Nanobody edits against a Corynebacterium glutathione S-transferase

Target, glutathione S-transferase from Corynebacterium: MTIYHIARVPDWTDAQREGEYRVSTSGMSLDEVGYIHASTAAQVVPTAERFYQDETVPLCVLAIDESAVQHSGTEIREESGDDGQWYPHIYGPLDPEWVITVHPGEFGTDGRFVW

Starting nanobody: QVQLQESGGGLVQAGGSLRLSCAASGRTDDILLVGWFRQAPGKEREFVAAIMMFFGTTNYADSVKGRFTISRDNAKNTVYLQMNSLKPEDTAVYYCAAHTASSKSLGYGYWGQGTQVTVSS

Structure prediction before any mutation:
């Protein structure tokens, strides 16, 4: 199954060079939050609009192989937000090799996120 | 803008308890993460605990796990740090900080003034 993470392009670029991605929502660090936030495909647009409206750097959406994450021994927890929906959270650093596809993503002039 | 006001610091004997409060005002709906940090004299500021507001999920530094609990009261826009089984090495100035959706700086964009916690043996 595929889960998705909204990333800042510079952070993703650095992770590919360094071999490890350690950023959660809106630039918050894995060390402080405790996990990397992810979502289903249907949750990507609402998540972008909730947390990234003011973002000034380019964004992308990382399509992550959930099975590869779990095979590494990295825990994924389903946790509920204030909206009553459940989100997959990755409790550890993300290996760039777990990413299947990188989608460009951006806000249009109407404030809607497209990916 | 977000303003943060800490309270609850003081002098306490080892083994005792103390509860710190971080009251937020301003654009509090913009807050994503509230953290507690501490800084002892001559040392670098260190992470203590954080709560992710949308999920209510918490994270703790290893040195405080099992002794400290971070929690929130959304009705009062307040985050608490309950500190139990206090040790002299917990002596520090404690700061609360907030990461907001509109923050343009790395990490936490808003900081409280700090509150002194002193643990005597």
């Amino acid at each position: 199954m595929t889960i998705y993470h909204i990333a800042r392009v510079p952070d993703w670029t650095d992770a590919q060079r360094e071999g490890e991605y350690r950023v959660s929502t809106s630039g918050m660090s894995l060390d402080e939050v405790g996990y990397i936030h992810a979502s289903t495909a249907a949750q990507v647009v609402p998540t972008a609009e909730r947390f990234y409206q003011d973002e000034t750097v380019p964004l992308c959406v990382l399509a992550i192989d959930e099975s590869a994450v779990q095979h590494s021994g990295t825990e994924i927890r389903e946790e509920s937000g204030d909206d009553g929906q459940w989100y997959p959270h990755i409790y550890g650093p993300l290996d760039p090799e777990w990413v299947i596809t990188v989608h460009p993503g951006e806000f249009g002039t109407d404030g809607r996120f497209v990916w | 803008q977000v303003q943060l006001q800490e309270s609850g610091g003081g002098l306490v004997q080892a083994g005792g308890s103390l509860r710190l409060s971080c009251a937020a005002s301003g654009r509090t709906d913009d807050i994503l993460l509230v953290g507690w940090f501490r800084q002892a004299p001559g040392k670098e500021r260190e992470f203590v605990a954080a709560i992710m507001m949308f999920f209510g999920t918490t994270n703790y530094a290893d040195s405080v796990k099992g002794r400290f609990t971070i929690s929130r009261d959304n009705a009062k826009n307040t985050v608490y740090l309950q500190m139990n089984s206090l040790k002299p090495e917990d002596t520090a100035v404690y700061y609360c900080a907030a990461h907001t959706a509109s923050s343009k700086s790395l990490g936490y964009g808003y900081w409280g003034q700090g509150t002194q916690v002193t643990v005597s043996s």

The site spans helix, strand and loop, and is rich in acidic and aromatic residues. From the binder's CDR2, Phe54, Phe55 and Thr57 reach target Phe51, His37 and Tyr35, respectively. CDR1 leucines rest on target Met28, and framework Arg72 forms a salt bridge with target Asp82. Numbering is sequential along each chain, with no antibody scheme.

All structures and the effects of all edits come from computational prediction, not measurement. The starting nanobody is the current lead until a design improves on it, and edited positions always belong to the binder.

With p.Phe54Leu, predicted affinity falls sharply. The phenylalanine lies against target Arg50, Phe51 and Gly81 to Asp83, and hydrogen-bonds backbone to backbone with Asp82. The leucine design has no reliable placement, suggesting that hydrophobicity cannot replace the flat ring.

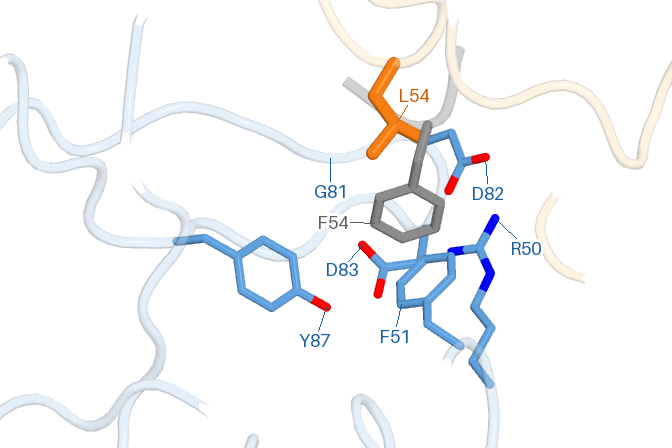
Binder p.Phe54Leu near target Arg50, Phe51 and Asp82, with the old side chain gray, the new one orange and target residues blue. Each close-up shows one of several predicted models, with close polar atoms joined by dashes; the text follows the consensus of the predictions, so the two can differ.

The pair p.Phe54Trp + p.Phe55Ser gives a large predicted loss. One ring grows, while the other, which sat against target His37, Ser80, Gly81, Tyr87 and His89, disappears. The model cannot dock the result convincingly, and either edit could be responsible.

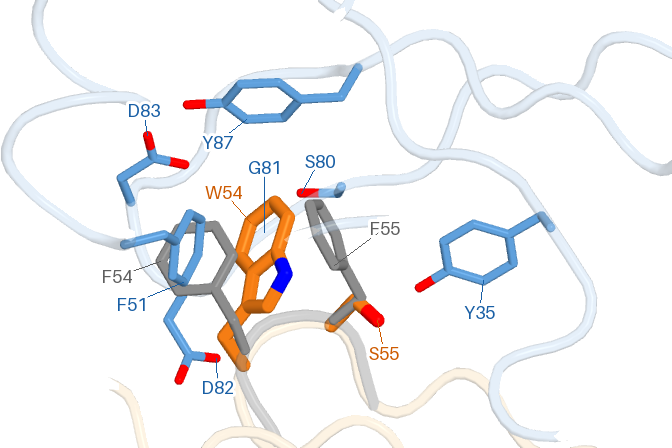
Binder p.Phe54Trp + p.Phe55Ser, laid onto the earlier pose, near target Phe51, Asp82 and Tyr87.

The p.Phe55Arg design is expected to be a much weaker binder. Its position on the target is uncertain; a flexible, charged chain is probably a poor substitute for a ring among target His37, Tyr87 and His89.

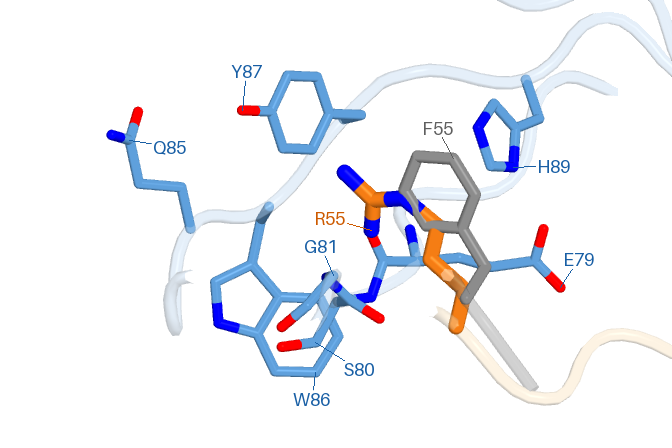
Binder p.Phe55Arg, laid onto the earlier pose, near target Glu79, Tyr87 and His89.

For p.Phe54Tyr, the predicted loss is large. Only a hydroxyl is added, yet no dependable binding mode emerges. The space between target Phe51 and Asp83 may tolerate little extra size or polarity.

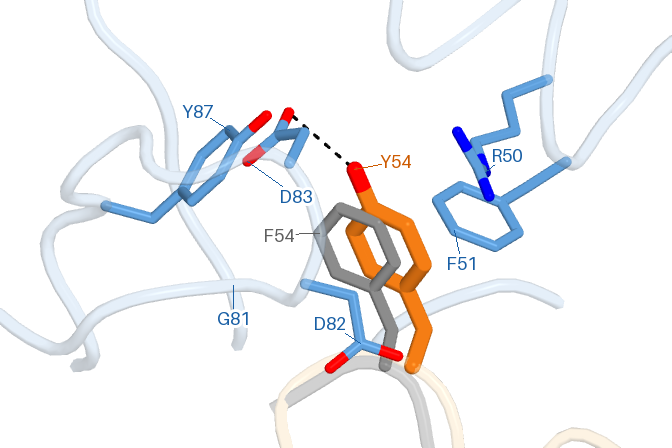
Binder p.Phe54Tyr near target Phe51, Asp82 and Asp83.

With p.Lys104His + p.Leu106Glu in CDR3, predicted affinity rises. His104 settles against target Glu55, where lysine had no lasting partner, and position 106 makes no consistent contact before or after. Some packing on target Glu32 and Val33 goes, and binder Asp30 nears the like-charged target Asp54. The histidine contact may help, but the edits are not tested apart. This design becomes the current lead.

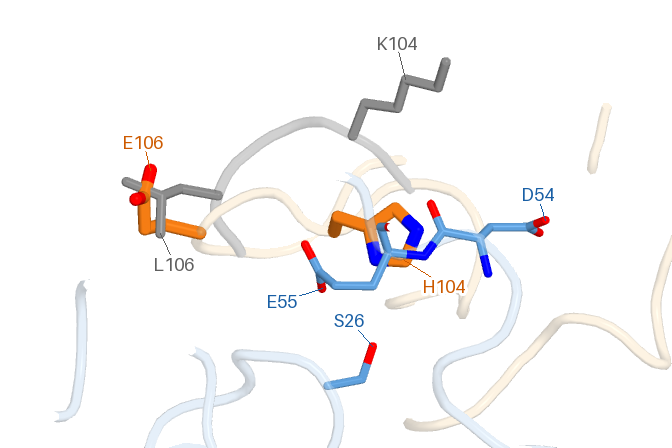
Binder p.Lys104His + p.Leu106Glu near target Ser26, Asp54 and Glu55.

After p.Thr57Tyr, predicted affinity drops steeply. The threonine hydrogen-bonds to target Tyr35 and touches Glu79. Tyrosine leaves the complex unresolved, perhaps because its hydroxyl sits at the end of a far bulkier side chain.

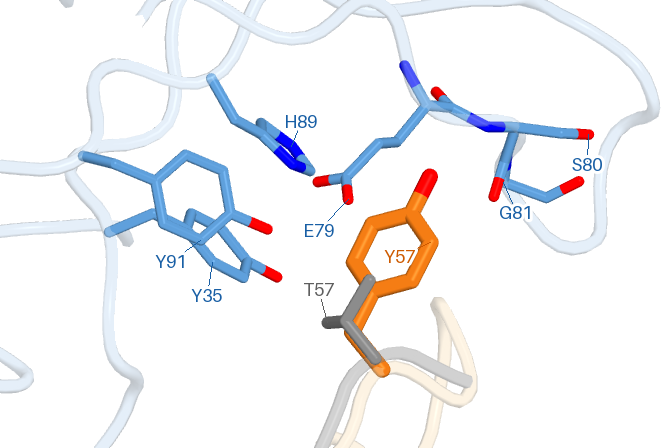
Binder p.Thr57Tyr near target Tyr35, Glu79 and His89.

Combining p.Thr57Asn + p.Ser102Arg brings a large predicted loss. Asparagine changes the geometry offered to target Tyr35, while arginine replaces a CDR3 serine that only grazes target Asp54. With no trustworthy arrangement to inspect, the cause stays open.

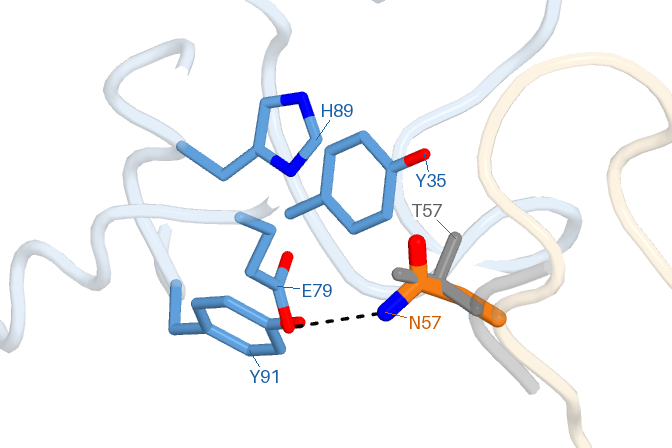
Binder p.Thr57Asn near target Tyr35 and Glu79.

The p.Phe55Trp + p.His104Arg design is expected to be a far weaker binder. Tryptophan keeps most of the old ring's neighbours, trading target Ser80 for Phe51. Arginine retains target Glu55 and adds a hydrogen bond to Thr56. These reasonable-looking contacts do not explain the result.

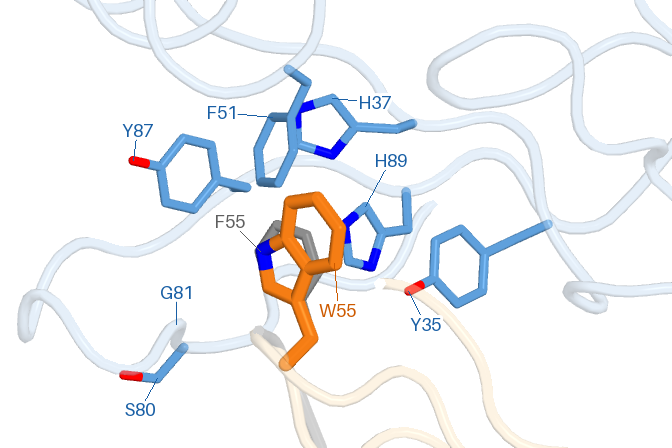
Binder p.Phe55Trp near target His37, Phe51, Tyr87 and His89.

Repeating p.Phe54Tyr on the current lead again gives a large predicted loss. This time the ring stays in place and adds hydrogen bonds to target Asp83, though it no longer reaches Tyr87 as the lead's phenylalanine does. The new bonds may not repay the cost of taking polar groups out of water.

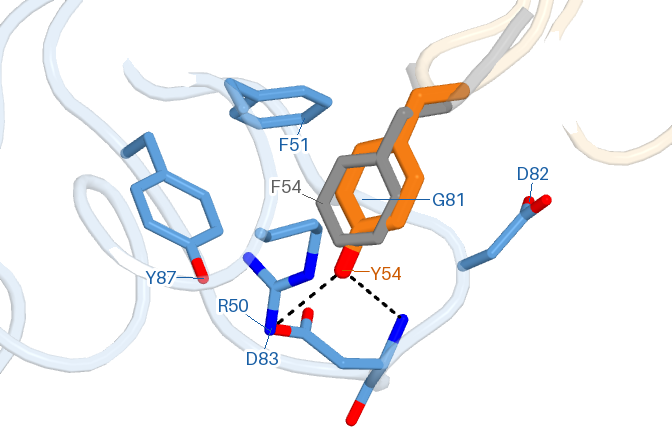
Binder p.Phe54Tyr near target Asp82, Asp83 and Tyr87.

With p.Leu33Lys in CDR1, predicted affinity falls a long way. Lysine forms a salt bridge with target Glu32 but gives up the leucine's contact with Met28. Binder Asn59 also loses its hydrogen bonds to the backbone of target Asp31 and Glu32. The charge pair, even with another between binder Arg27 and target Asp54, apparently cannot compensate.

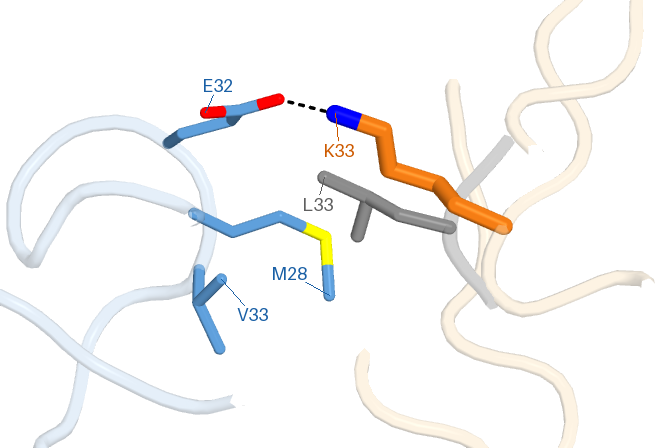
Binder p.Leu33Lys near target Met28, Glu32 and Val33.

For p.Met52Leu + p.Phe55Asn, the result is a predicted loss. The nanobody docks differently: position 52 leaves target Thr25 and Met28 for Val9, Val102 and Pro104, and Asn55 hydrogen-bonds to the backbone of target Val102. The shift suggests that the original anchoring is weakened, by one edit or both.

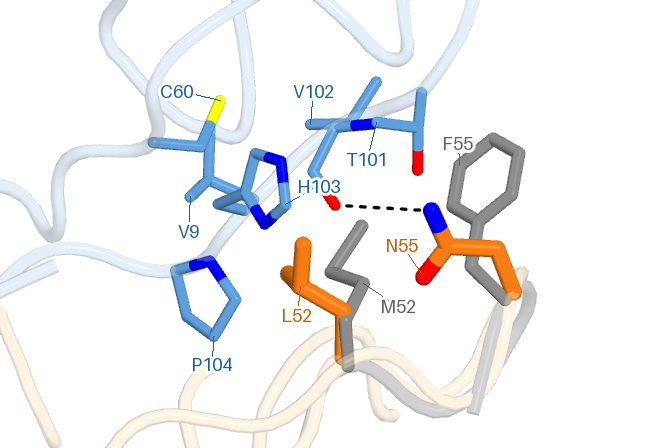
Binder p.Met52Leu + p.Phe55Asn, with the old binder laid onto the new pose, near target Val9, Val102 and Pro104.

On its own, p.Phe55Leu lowers predicted affinity greatly. The model finds no secure fit. Leucine is nonpolar but probably cannot reproduce the broad face that phenylalanine presents to target His37, Tyr87 and His89.

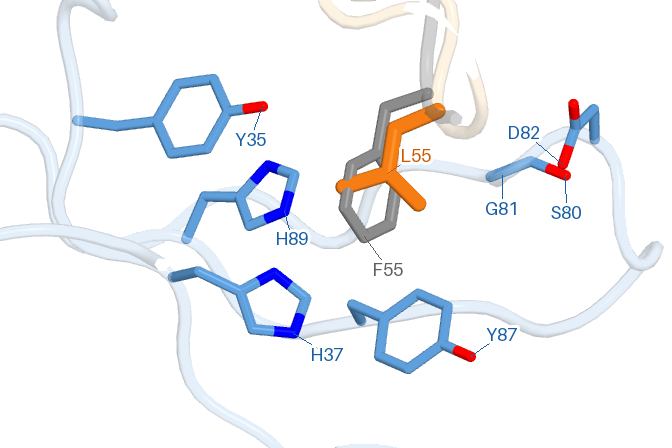
Binder p.Phe55Leu near target His37, Tyr87 and His89.

The p.Ala50Leu + p.Phe54Asn design is expected to be a much weaker binder. It enlarges a CDR2 residue that just brushes target Glu32 and swaps the ring beside target Phe51 for an amide. Docking is inconclusive; losing the ring is a plausible cause, given the earlier single edits.

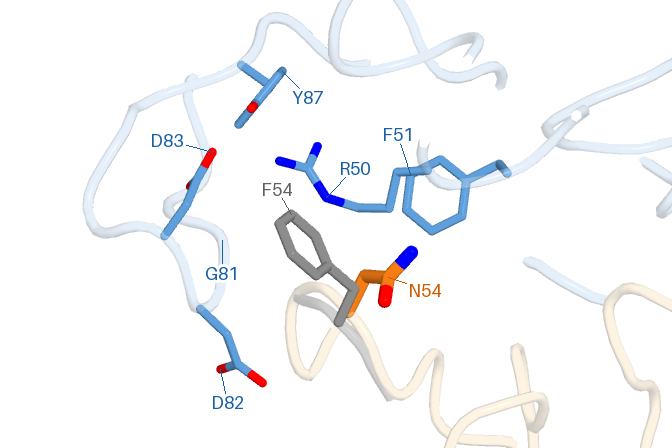
Binder p.Phe54Asn, laid onto the earlier pose, near target Arg50, Phe51 and Asp82.

Together, p.Phe54Asp + p.Ser102Asp produce a large predicted loss. Binder Asp54 keeps the backbone hydrogen bond and gains a salt bridge with target Arg50, but loses the ring's packing and sits near the negative target Asp82. Binder Arg72 no longer pairs with that residue, while position 102 still only skims target Asp54. Lost packing and repulsion probably outweigh the new bridge.

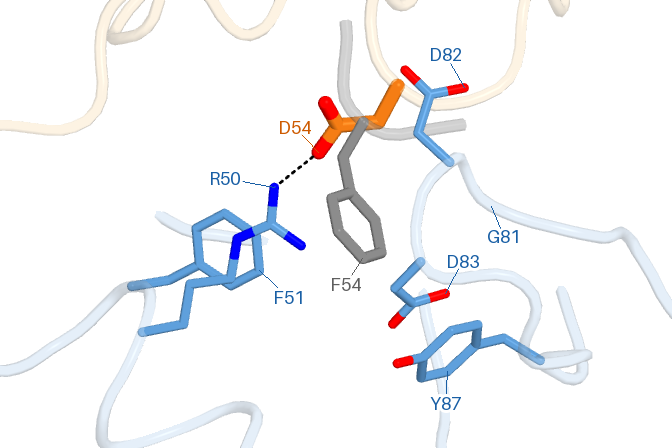
Binder p.Phe54Asp near target Arg50, Phe51 and Asp82.

With p.Leu33Ile + p.Thr57Leu, predicted affinity falls. Isoleucine keeps target Met28 but loses Glu32, and binder Met52 slips off Met28. Leu57 still touches target Tyr35 and Glu79 but has no hydroxyl for the hydrogen bond. Any of these losses could contribute.

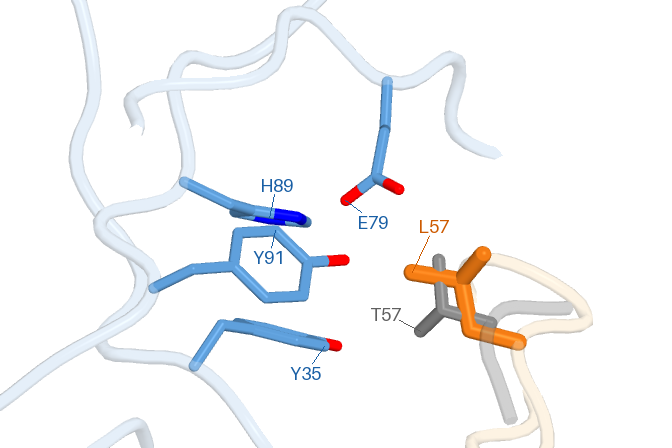
Binder p.Thr57Leu near target Tyr35 and Glu79.

The predicted loss from p.Phe54Leu + p.Asn59Pro is large, and the binder's placement is unclear. Proline cannot donate the asparagine's hydrogen bonds to the backbone of target Asp31 and Glu32. However, Leu54 alone was already costly in the starting nanobody, so proline's share is unknown.

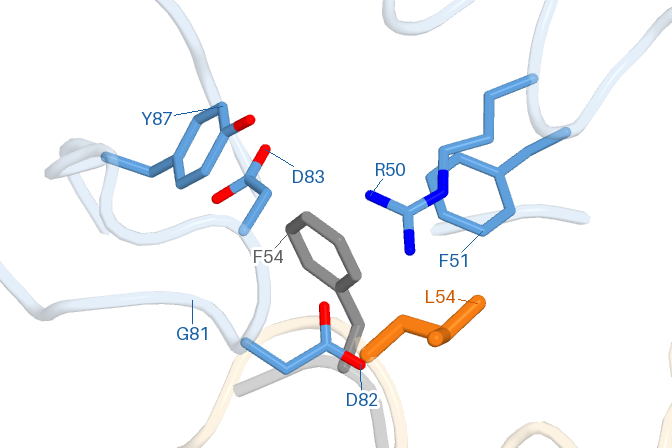
Binder p.Phe54Leu near target Arg50, Phe51 and Asp82.

The p.Ala101Lys design is expected to be a stronger binder. The CDR3 alanine only lightly meets target Ser26, Phe51 and Asp54, whereas lysine reaches far enough to hydrogen-bond to the backbone of target Arg50. Binder Ser105 also gains a bond to the backbone of target Ser26. The edit seems to add polar attachment at little cost in packing, and the current lead now includes it.

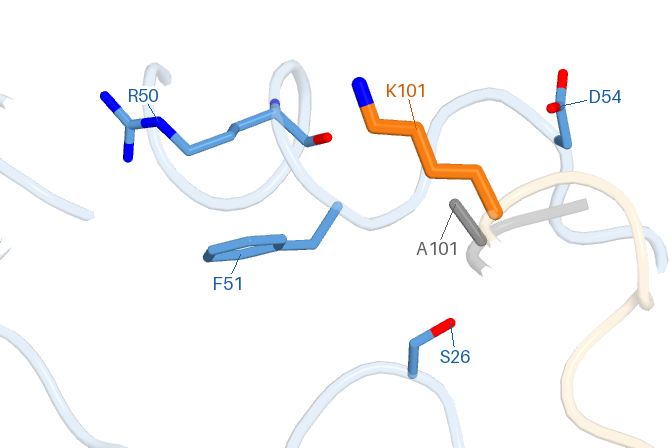
Binder p.Ala101Lys near target Ser26, Arg50, Phe51 and Asp54.

After p.Phe55Leu + p.Thr57His, predicted affinity is far lower. The ring beside target His37 and the hydroxyl bonded to Tyr35 are both replaced, and no credible complex results. Leu55 was damaging alone, so this says little about histidine.

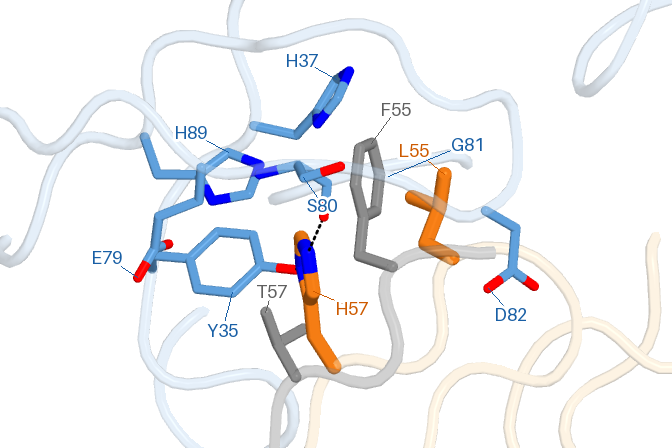
Binder p.Phe55Leu + p.Thr57His near target Tyr35, His37 and His89.

With p.Ser105Gly, predicted affinity rises. Serine touched target Gly27 and hydrogen-bonded to the backbone of Ser26. Glycine binds Ser26 backbone to backbone, and binder His104 gains a backbone hydrogen bond to target Arg8. Glycine's flexibility may let CDR3 lie more closely along the target. This design takes over as the current lead.

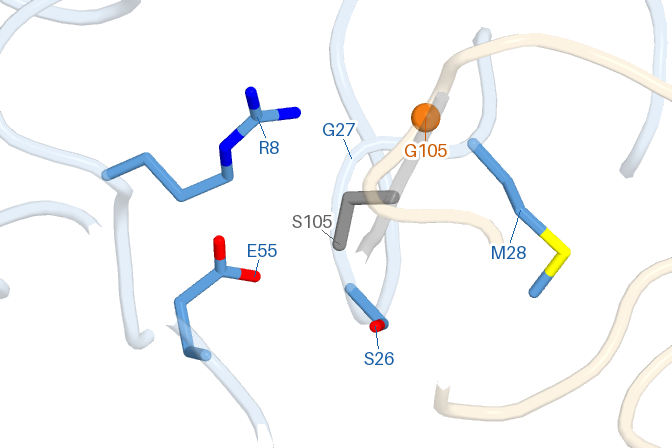
Binder p.Ser105Gly near target Arg8, Ser26 and Gly27.

The best design overall carries p.Ala101Lys + p.Lys104His + p.Ser105Gly + p.Leu106Glu, all in CDR3. It has a confidently modelled interface and is expected to be a much stronger binder than the start.

Final nanobody: QVQLQESGGGLVQAGGSLRLSCAASGRTDDILLVGWFRQAPGKEREFVAAIMMFFGTTNYADSVKGRFTISRDNAKNTVYLQMNSLKPEDTAVYYCAAHTKSSHGEGYGYWGQGTQVTVSS

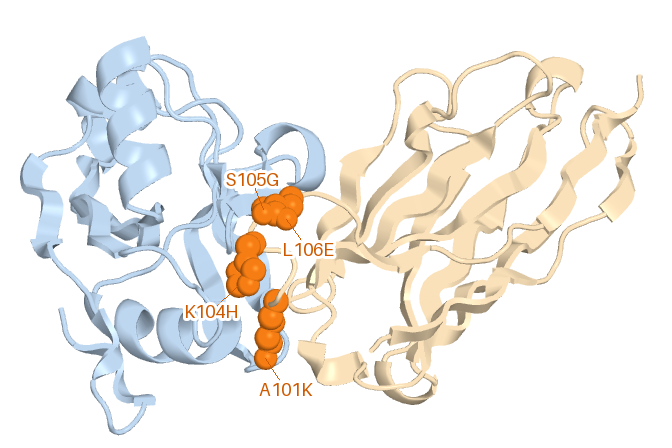
The whole final complex, with the target pale blue, the binder pale orange and side chains that differ from the start as orange spheres.

Against this target, the predictions favor a preserved CDR2 core: phenylalanine at binder position 54 beside target Arg50, Phe51 and Asp82, phenylalanine at 55 among target His37, Tyr87 and His89, and a small hydroxyl-bearing threonine at 57 for target Tyr35. Around it, they favor nonpolar binder Leu32, Leu33 and Met52 over target Met28, with binder Arg72 paired to target Asp82 and binder Asn59 bonded to the backbone of target Asp31.

In CDR3 they favor glycine at 105 for a backbone bond to target Ser26, and histidine at 104 near target Glu55, tested only together with Glu106. Lysine is favored at 101, although its bond to target Arg50 is not a steady feature of the final model. The predictions argue against resizing the two rings or making them polar, adding bulk at 57, and trading nonpolar packing for a salt bridge, even on so acidic a surface.